User: My target is the cyanophage baseplate Pam3 plug gp18 domain-containing protein from Eikenella: MEAVKIPFSDQNDFVVEAELDEMTCFLHLAWNDDEAMWTLSLENAENDVILSGIRLVSDWPLLGRFRHLAVPKGELVAVSLDGQPIGRQSFADGSAELVYLPAQTT

My starting antibody Fv is: VH: EVQLVQSGAEVKKPGSSVKVSCKASGGSSRNLKISWVRQAPGQGLEWMGGILPRFGLPNYAQKFQGRVTITADESTSTAYMELSSLRSEDTAVYYCARELTYYDPEGSWGQGTLVTVSS VL: NFMLTQPHSVSESPGKTVTISCTRSSGSIRSQLIYWYQQRPGSAPTTVIYRNDERASGVPDRFSGSIDSSSNSASLTISGLKTEDEADYYCQSIDYKVKVIVFGGGTKLTVL

Predicted starting complex, target first:
Amino acid sequence: MEAVKIPFSDQNDFVVEAELDEMTCFLHLAWNDDEAMWTLSLENAENDVILSGIRLVSDWPLLGRFRHLAVPKGELVAVSLDGQPIGRQSFADGSAELVYLPAQTT
Amino acid sequence: EVQLVQSGAEVKKPGSSVKVSCKASGGSSRNLKISWVRQAPGQGLEWMGGILPRFGLPNYAQKFQGRVTITADESTSTAYMELSSLRSEDTAVYYCARELTYYDPEGSWGQGTLVTVSS
Amino acid sequence: NFMLTQPHSVSESPGKTVTISCTRSSGSIRSQLIYWYQQRPGSAPTTVIYRNDERASGVPDRFSGSIDSSSNSASLTISGLKTEDEADYYCQSIDYKVKVIVFGGGTKLTVL
């Protein structure tokens, strides 16, 4: 299946509603000034918190170590176009994109 | 540290396709990004596209969109570049290269694969 | 889309210093990172400088990179030139707008 780009707001704290492999999710994105990093929290359609405050590490499977939780079956990746750590402006200036890779049926 | 070994030279006819392999060894595939770059005789470097092998997530230069397919096989640590509808101007040395990143500052290039397109 | 323009060739004597420029055609040179590669005849390219001014592993101190915002250019400077430095040199950056890697046209360095 094709990768799905997760839209990023030019704000320090925001929420994106997305359907990820037939699961409605609320993705909470927040910049943590103290640690100089973006964090992700994930809620299901009932607003139950599934993941809280995980770091957006570049080019890494963000959901992979959380398969024991009710996360979407695919994978979430912060793709870095320049190979640098994900900074405050990386999504706004286009040097990074947050993408969801749907689970493969085959 | 990471070494990239490419498949051997190929001679192709116009209109056919070529698939060049690039096997990575001696390192981890974490944060690994592979680029494909070609160089026609006497010319400069031209980026064709790249891939994040862990995710099978490619990107392509617009010039090659529709003619190039870049794939990877994590189980063999091998990336592939396939160029279709070959023309004489596609005659070049094709390189794979590991891109330098903040987490893996070692860069490396494969030895190159000469593809000659002639009738 | 932007281009990276390099002089076609430069030459200098052993022991001297040479500077190879890489000028960005549009947008600020400071908006993306610049990389430098060396390619000796008959060989694959190798990385010399990454992230504007950091030397790749094993690259001698006499190689340095810099950015000049006023001329919108990057420079590779090689001091104490040796005959082994005779090669083609390419600068490279990333165009985030169209998500592609951009190479400069290359500079042939001759050590006379």
């Amino acid at each position: 299946m094709e990768a799905v780009k997760i839209p990023f707001s030019d704000q320090n704290d925001f929420v994106v509603e997305a359907e990820l492999d037939e699961m409605t999710c609320f993705l909470h994105l927040a910049w943590n000034d103290d640690e100089a990093m973006w964090t992700l929290s994930l809620e299901n359609a009932e607003n139950d918190v599934i993941l809280s405050g995980i770091r957006l590490v570049s080019d890494w499977p963000l959901l992979g170590r959380f398969r024991h939780l009710a996360v979407p079956k695919g994978e979430l990746v912060a793709v870095s176009l320049d190979g640098q750590p994900i900074g405050r402006q990386s999504f706004a200036d286009g040097s990074a994109e947050l993408v969801y890779l749907p689970a493969q049926t085959t | 540290e990471v070494q990239l070994v490419q498949s051997g030279a190929e001679v192709k006819k116009p209109g056919s396709s070529v698939k060049v392999s690039c096997k990575a060894s001696g390192g981890s595939s974490r944060n690994l990004k592979i680029s494909w770059v070609r160089q026609a005789p006497g010319q400069g470097l031209e980026w064709m596209g790249g891939i994040l092998p862990r995710f099978g997530l490619p990107n392509y230069a617009q010039k090659f969109q529709g003619r190039v397919t870049i794939t990877a096989d994590e189980s063999t640590s091998t990336a592939y570049m396939e160029l279709s509808s070959l023309r004489s101007e596609d005659t070049a040395v094709y390189y794979c290269a590991r891109e330098l990143t903040y987490y893996d500052p070692e860069g490396s290039w494969g030895q190159g694969t000469l593809v000659t397109v002639s009738s | 889309n932007f281009m990276l323009t390099q002089p076609h060739s430069v030459s200098e004597s052993p022991g001297k210093t040479v500077t190879i420029s890489c000028t960005r055609s549009s947008g600020s040179i400071r908006s993306q990172l610049i990389y430098w590669y060396q390619q000796r005849p008959g060989s694959a390219p190798t990385t010399v400088i990454y992230r504007n001014d950091e030397r790749a592993s094993g690259v001698p101190d006499r190689f340095s990179g810099s950015i000049d915002s006023s001329s919108n250019s990057a420079s590779l400077t090689i001091s104490g030139l040796k005959t082994e430095d005779e090669a083609d040199y390419y600068c490279q950056s990333i165009d985030y707008k169209v998500k592609v890697i951009v190479f400069g046209g290359g500079t042939k360095l001759t050590v006379l």

Where do they meet?

Expert: In the model, VH covers the target's Asp59–Pro61 loop and nearby strand residues Val77, Val79 and Leu101. Both chains meet its Leu81–Pro85 loop, and VL reaches Gly94, Ser95 and Glu97. Numbering is sequential along each chain. All structures and outcomes here come from computation, not measurement.

User: What does VH p.Thr101Lys do?

Expert: The modelled interaction gets much weaker. Thr101 in CDR-H3 rests against target Gly83, whereas the mutant has no reliable placement. A long, charged side chain probably fits poorly so near the target's backbone. The start remains the reference, meaning the best design so far.

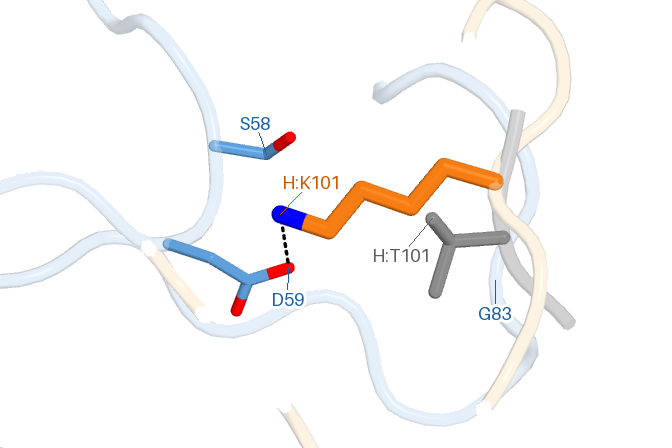
VH p.Thr101Lys, with the old side chain gray, the new one orange, and target Ser58, Asp59 and Gly83 blue. Only one of the repeated predictions is pictured each time, with dashes for its possible hydrogen bonds; only those that persist from model to model count as bonds in the text.

User: And VH p.Arg54Met?

Expert: It is predicted to be very damaging. Arg54 in CDR-H2 lies against target Trp60, and with methionine the binding geometry becomes uncertain. Arginine's flat, charged tip may suit an aromatic ring in a way methionine cannot match.

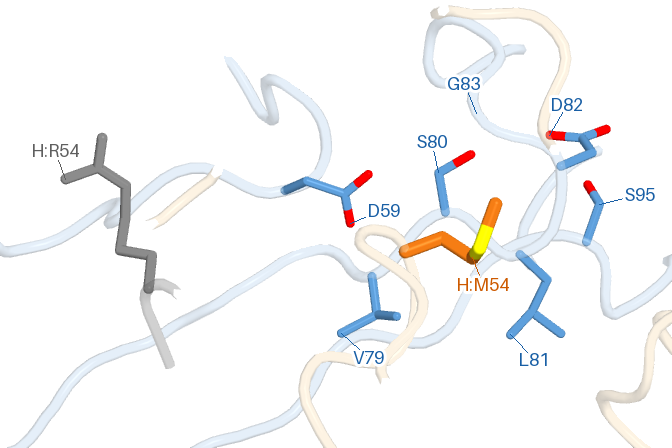
VH p.Arg54Met overlaid on the reference pose, with target residues including Asp59, Val79 and Leu81.

User: What about VH p.Thr101Leu/p.Tyr103Asn with VL p.Tyr96Arg?

Expert: These are expected to hurt badly, and no dependable complex emerges. In the reference, VL Tyr96 in CDR-L3 hydrogen-bonds to target Asp82 and nestles against Leu81, Gly94 and Ser95. Losing that ring is a plausible cause, but VH Thr101 on target Gly83 and VH Tyr103, which grazes Pro85, change too.

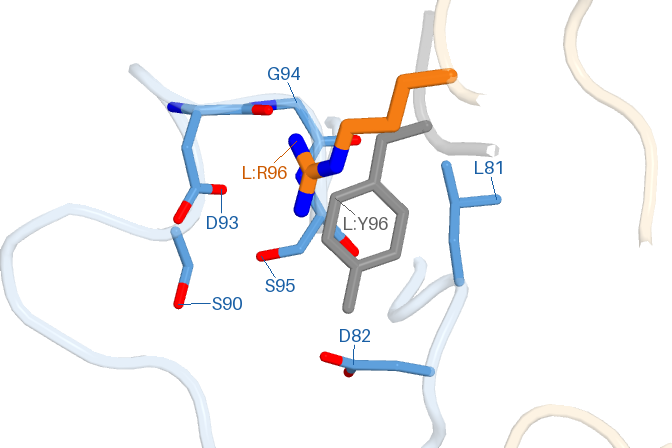
VL p.Tyr96Arg overlaid on the reference pose, near target Leu81, Asp82, Gly94 and Ser95.

User: How does VH p.Arg30Ser/p.Thr101Lys/p.Tyr102Ala fare?

Expert: It is predicted to be strongly deleterious, leaving the new contacts unknown. VH Tyr102 ordinarily makes a backbone hydrogen bond with target Gly83 and leans on Gln84 and Pro85, while VH Arg30 only brushes Val57. Since p.Thr101Lys is damaging alone, this says little about the other mutations.

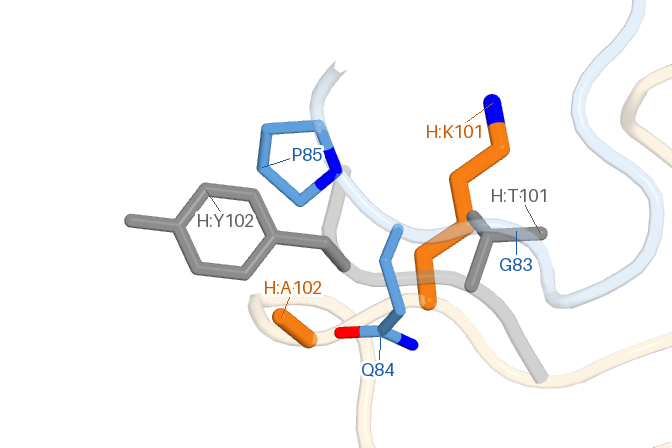
VH p.Thr101Lys/p.Tyr102Ala overlaid on the reference pose, beside target Gly83, Gln84 and Pro85.

User: And VH p.Asn31Arg/p.Tyr102Val with VL p.Lys99Val?

Expert: The modelled interaction weakens sharply, with no settled arrangement. The valines remove both the VH ring beside target Pro85 and the VL charge that pairs with target Glu97. Either loss could matter, as could enlarging VH Asn31, which skims target Ser58–Trp60.

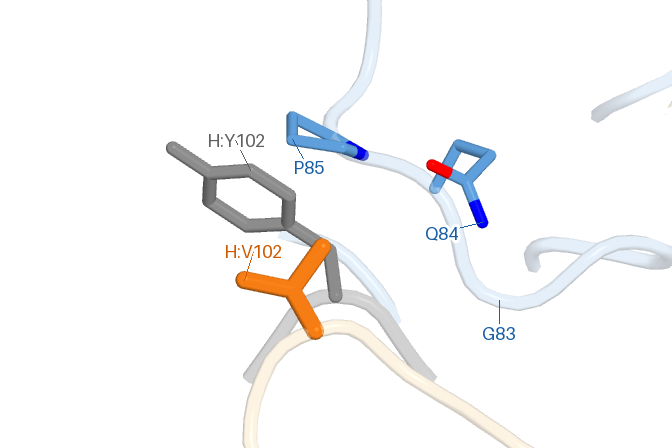
VH p.Tyr102Val overlaid on the reference pose, beside target Gly83, Gln84 and Pro85.

User: What happens with VH p.Asn31Ser/p.Phe55Ile/p.Tyr102Phe?

Expert: Heavy damage is predicted, and the mutant cannot be placed with confidence. VH Phe55 in CDR-H2 sits among target Asp59, Trp60, Pro61, Val77 and Leu101, a largely hydrophobic patch that isoleucine may fill poorly. VH Asn31 is peripheral and position 102 keeps a ring, but neither change can be excluded.

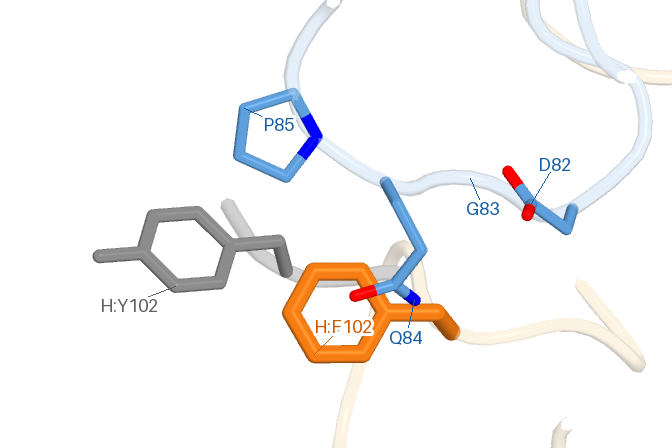
VH p.Tyr102Phe overlaid on the reference pose, with target Asp82 through Pro85.

User: What about VH p.Pro58Thr with VL p.Leu33Tyr/p.Lys97Ser?

Expert: This combination is expected to hurt greatly. Of the original residues, only VL Leu33 in CDR-L1 steadily touches the target, at Gln84. Tyrosine might crowd that spot, or losing proline might reshape CDR-H2, but there is no trustworthy mutant complex to check.

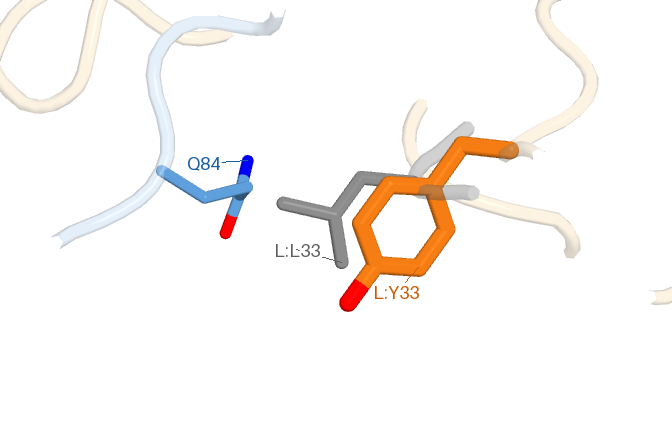
VL p.Leu33Tyr beside target Gln84.

User: And VH p.Leu52His/p.Tyr102Ile/p.Tyr103Asn?

Expert: The modelled interaction is far weaker, and its geometry is unresolved. VH Leu52 contacts target Asp59 and Val79, where a more polar histidine may sit badly. Both CDR-H3 rings near target Pro85 also disappear, so the blame cannot be assigned.

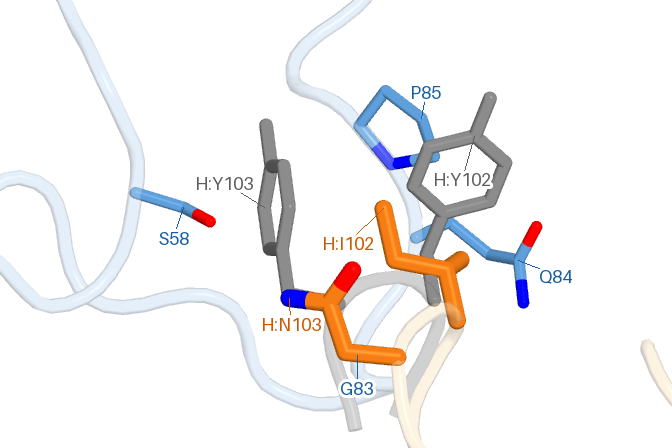
VH p.Tyr102Ile/p.Tyr103Asn with target Ser58, Gly83, Gln84 and Pro85.

User: How about VH p.Arg54Phe with VL p.Tyr96Leu/p.Lys99His?

Expert: Together they are predicted to be highly deleterious, giving no credible placement. In VL, leucine cannot reproduce Tyr96's hydrogen bond to target Asp82, and mostly uncharged histidine is probably a poor partner for Glu97. VH also loses its arginine against target Trp60, so any of these could contribute.

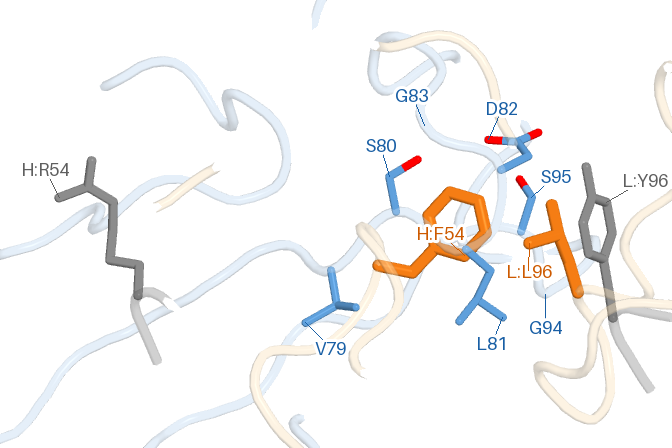
VL p.Tyr96Leu and VH p.Arg54Phe overlaid on the reference pose, with target Val79 through Gly83, Gly94 and Ser95.

User: What does VL p.Arg51Asn do?

Expert: It is expected to hurt severely. Arg51 in CDR-L2 only grazes target Gln84, yet the mutant has no convincing bound arrangement. The contacts do not explain so large an effect.

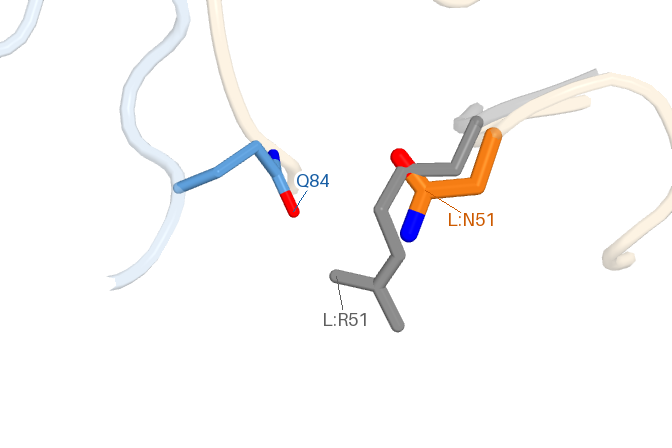
VL p.Arg51Asn overlaid on the reference pose, near target Gln84.

User: And VL p.Lys99Arg?

Expert: The modelled interaction gets much weaker despite the conserved charge. Lys99 in CDR-L3 lies along target Leu81 and forms a salt bridge with Glu97. Arginine's broader tip might fit less well, though the mutant's placement is too uncertain to show this.

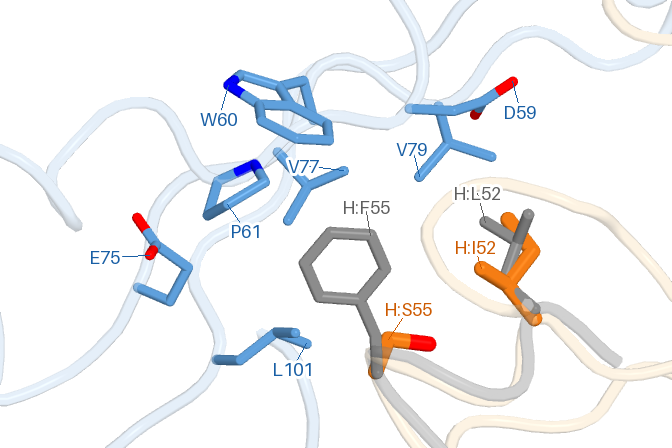
VH p.Leu52Ile/p.Phe55Ser overlaid on the reference pose, with target Trp60, Pro61, Val77, Val79 and Leu101.

User: Going back one in the order, what of VH p.Leu52Ile/p.Phe55Ser/p.Tyr103Phe, which precedes that mutant?

Expert: It is predicted to be very damaging, with no reliable complex. Small, polar serine probably leaves the target's Trp60–Val77 patch uncovered, though the changes beside Val79 and Pro85 may contribute.

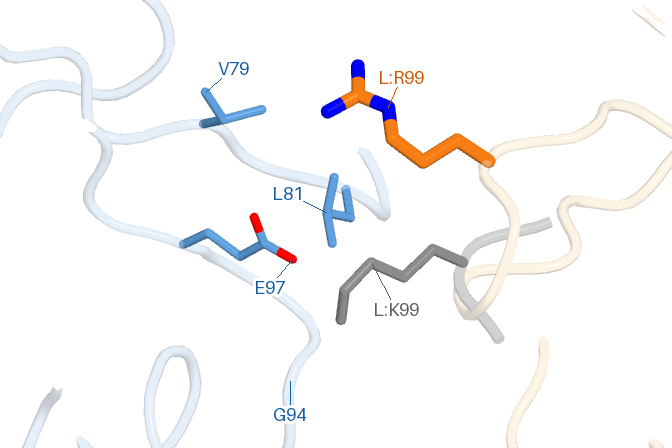
VL p.Lys99Arg with target Val79, Leu81, Gly94 and Glu97.

User: What about VH p.Ser29Ile?

Expert: The modelled interaction gets stronger, and this mutant becomes the reference. Neither residue at this CDR-H1 position steadily touches the target. Elsewhere, VH Lys33 and Tyr103 gain hydrogen bonds to the backbones of target Leu81 and Ser58 respectively, while VH Tyr102 loses its packing against Gln84. Isoleucine may act indirectly by settling the loop.

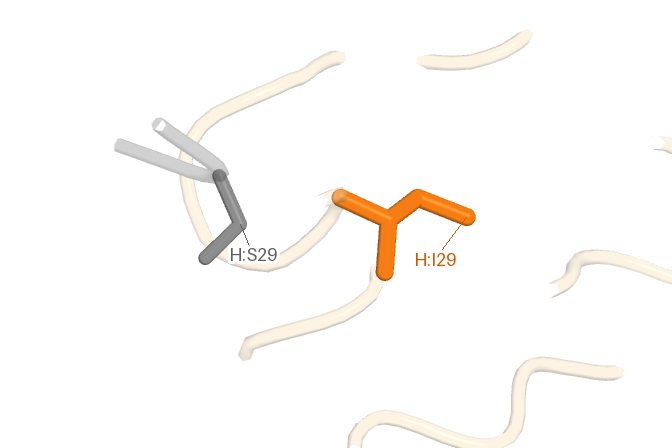
VH p.Ser29Ile, with no target residue close enough to draw.

User: And VH p.Glu99Met/p.Tyr102Ala with VL p.Lys99Arg?

Expert: This is predicted to be strongly deleterious, so the reference stays. VL Arg99 keeps the contact with target Leu81 and the Glu97 salt bridge, adding a hydrogen bond to Gly94's backbone. In VH, Met99 loses a faint contact with target Leu81, and Ala102 merely brushes Gly83, without tyrosine's backbone hydrogen bond or Pro85 packing. The ring may hold that backbone in place, although no mutant isolates its role.

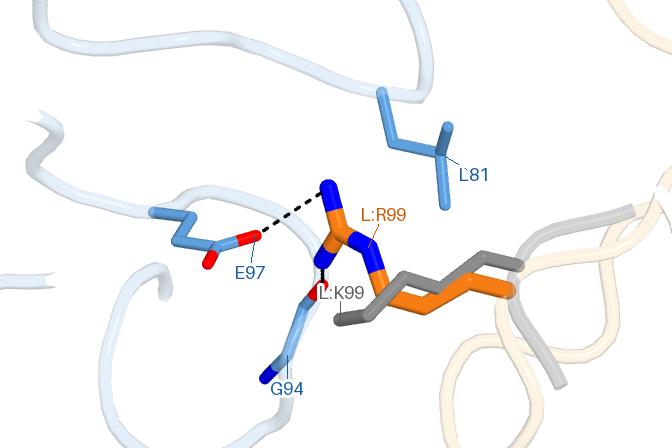
VL p.Lys99Arg with target Leu81, Gly94 and Glu97.

User: How does VH p.Lys33Arg/p.Leu100Ala with VL p.Val100His fare?

Expert: It is expected to help, and these mutations join VH p.Ser29Ile in the reference. VH Arg33 keeps lysine's hydrogen bonds to the backbones of target Ser80 and Leu81 and adds a salt bridge with Asp59. VH Ala100 still skims target Asp82 and Gly83 but no longer Gln84, and VL position 100 makes no steady contact either way. VH Tyr103's bond to target Ser58 and VL Arg51's packing against Gln84 are lost. Arginine's ability to engage several partners is a plausible explanation, but the gain belongs to the combination.

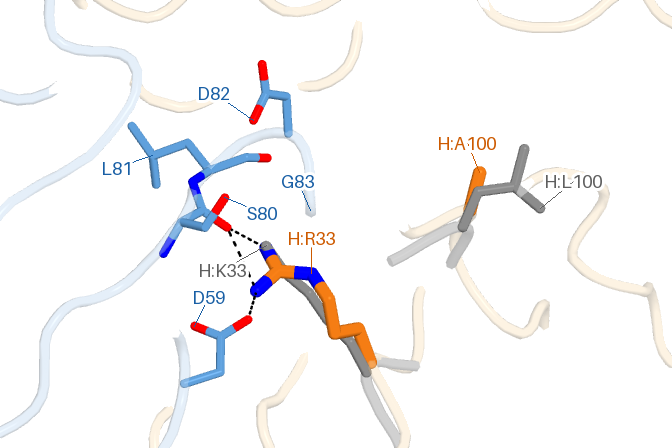
VH p.Lys33Arg/p.Leu100Ala with target Asp59 and Ser80 through Gly83.

User: What does VH p.Phe55Gln do?

Expert: The modelled interaction becomes far weaker, and the mutation is not kept. The ring against target Trp60, Pro61, Val77 and Leu101 is gone, and no dependable placement remains. This lone change suggests that the patch needs a large nonpolar partner.

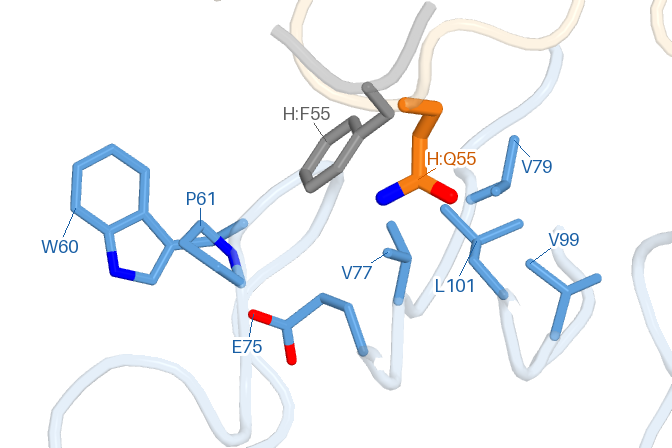
VH p.Phe55Gln overlaid on the reference pose, with target residues including Trp60, Pro61, Val77 and Leu101.

User: Which design is best overall?

Expert: It carries VH p.Ser29Ile/p.Lys33Arg/p.Leu100Ala and VL p.Val100His. Its predicted interaction is far stronger than the start's, with moderate confidence in the interface. Its sequence is: VH: EVQLVQSGAEVKKPGSSVKVSCKASGGSIRNLRISWVRQAPGQGLEWMGGILPRFGLPNYAQKFQGRVTITADESTSTAYMELSSLRSEDTAVYYCAREATYYDPEGSWGQGTLVTVSS VL: NFMLTQPHSVSESPGKTVTISCTRSSGSIRSQLIYWYQQRPGSAPTTVIYRNDERASGVPDRFSGSIDSSSNSASLTISGLKTEDEADYYCQSIDYKVKHIVFGGGTKLTVL

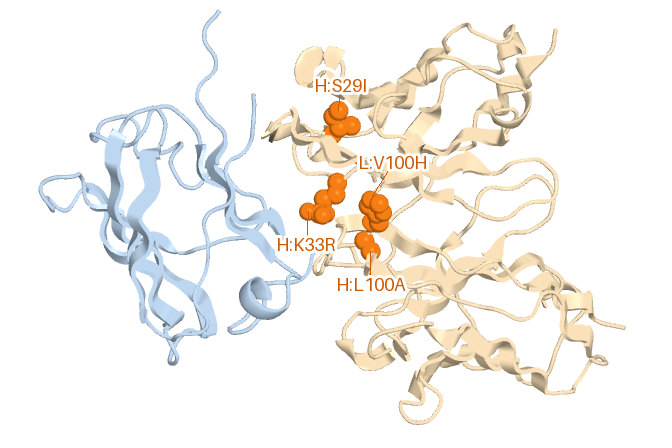
The whole final complex, with the target pale blue, the binder pale orange and side chains that differ from the start as orange spheres.

User: What does this target want from a binder?

Expert: The predictions favor phenylalanine at VH 55 on the target's hydrophobic patch, arginine at VH 54 against Trp60, compact threonine at VH 101 beside Gly83, and lysine at VL 99 paired with Glu97. They also favor isoleucine at VH 29, away from direct contact.

With support only from combined mutations, they favor VH Arg33 linking target Asp59 to the Ser80–Leu81 backbone, VH Leu52 on Val79, VH Tyr102 along Gly83 and Pro85, and VL Tyr96 bonded to Asp82.

They argue against a polar residue at VH 55, lysine at VH 101 and stripping out the contacting aromatic rings. Even a charge-preserving swap at VL 99, or replacing peripheral VL Arg51, can be costly in the models.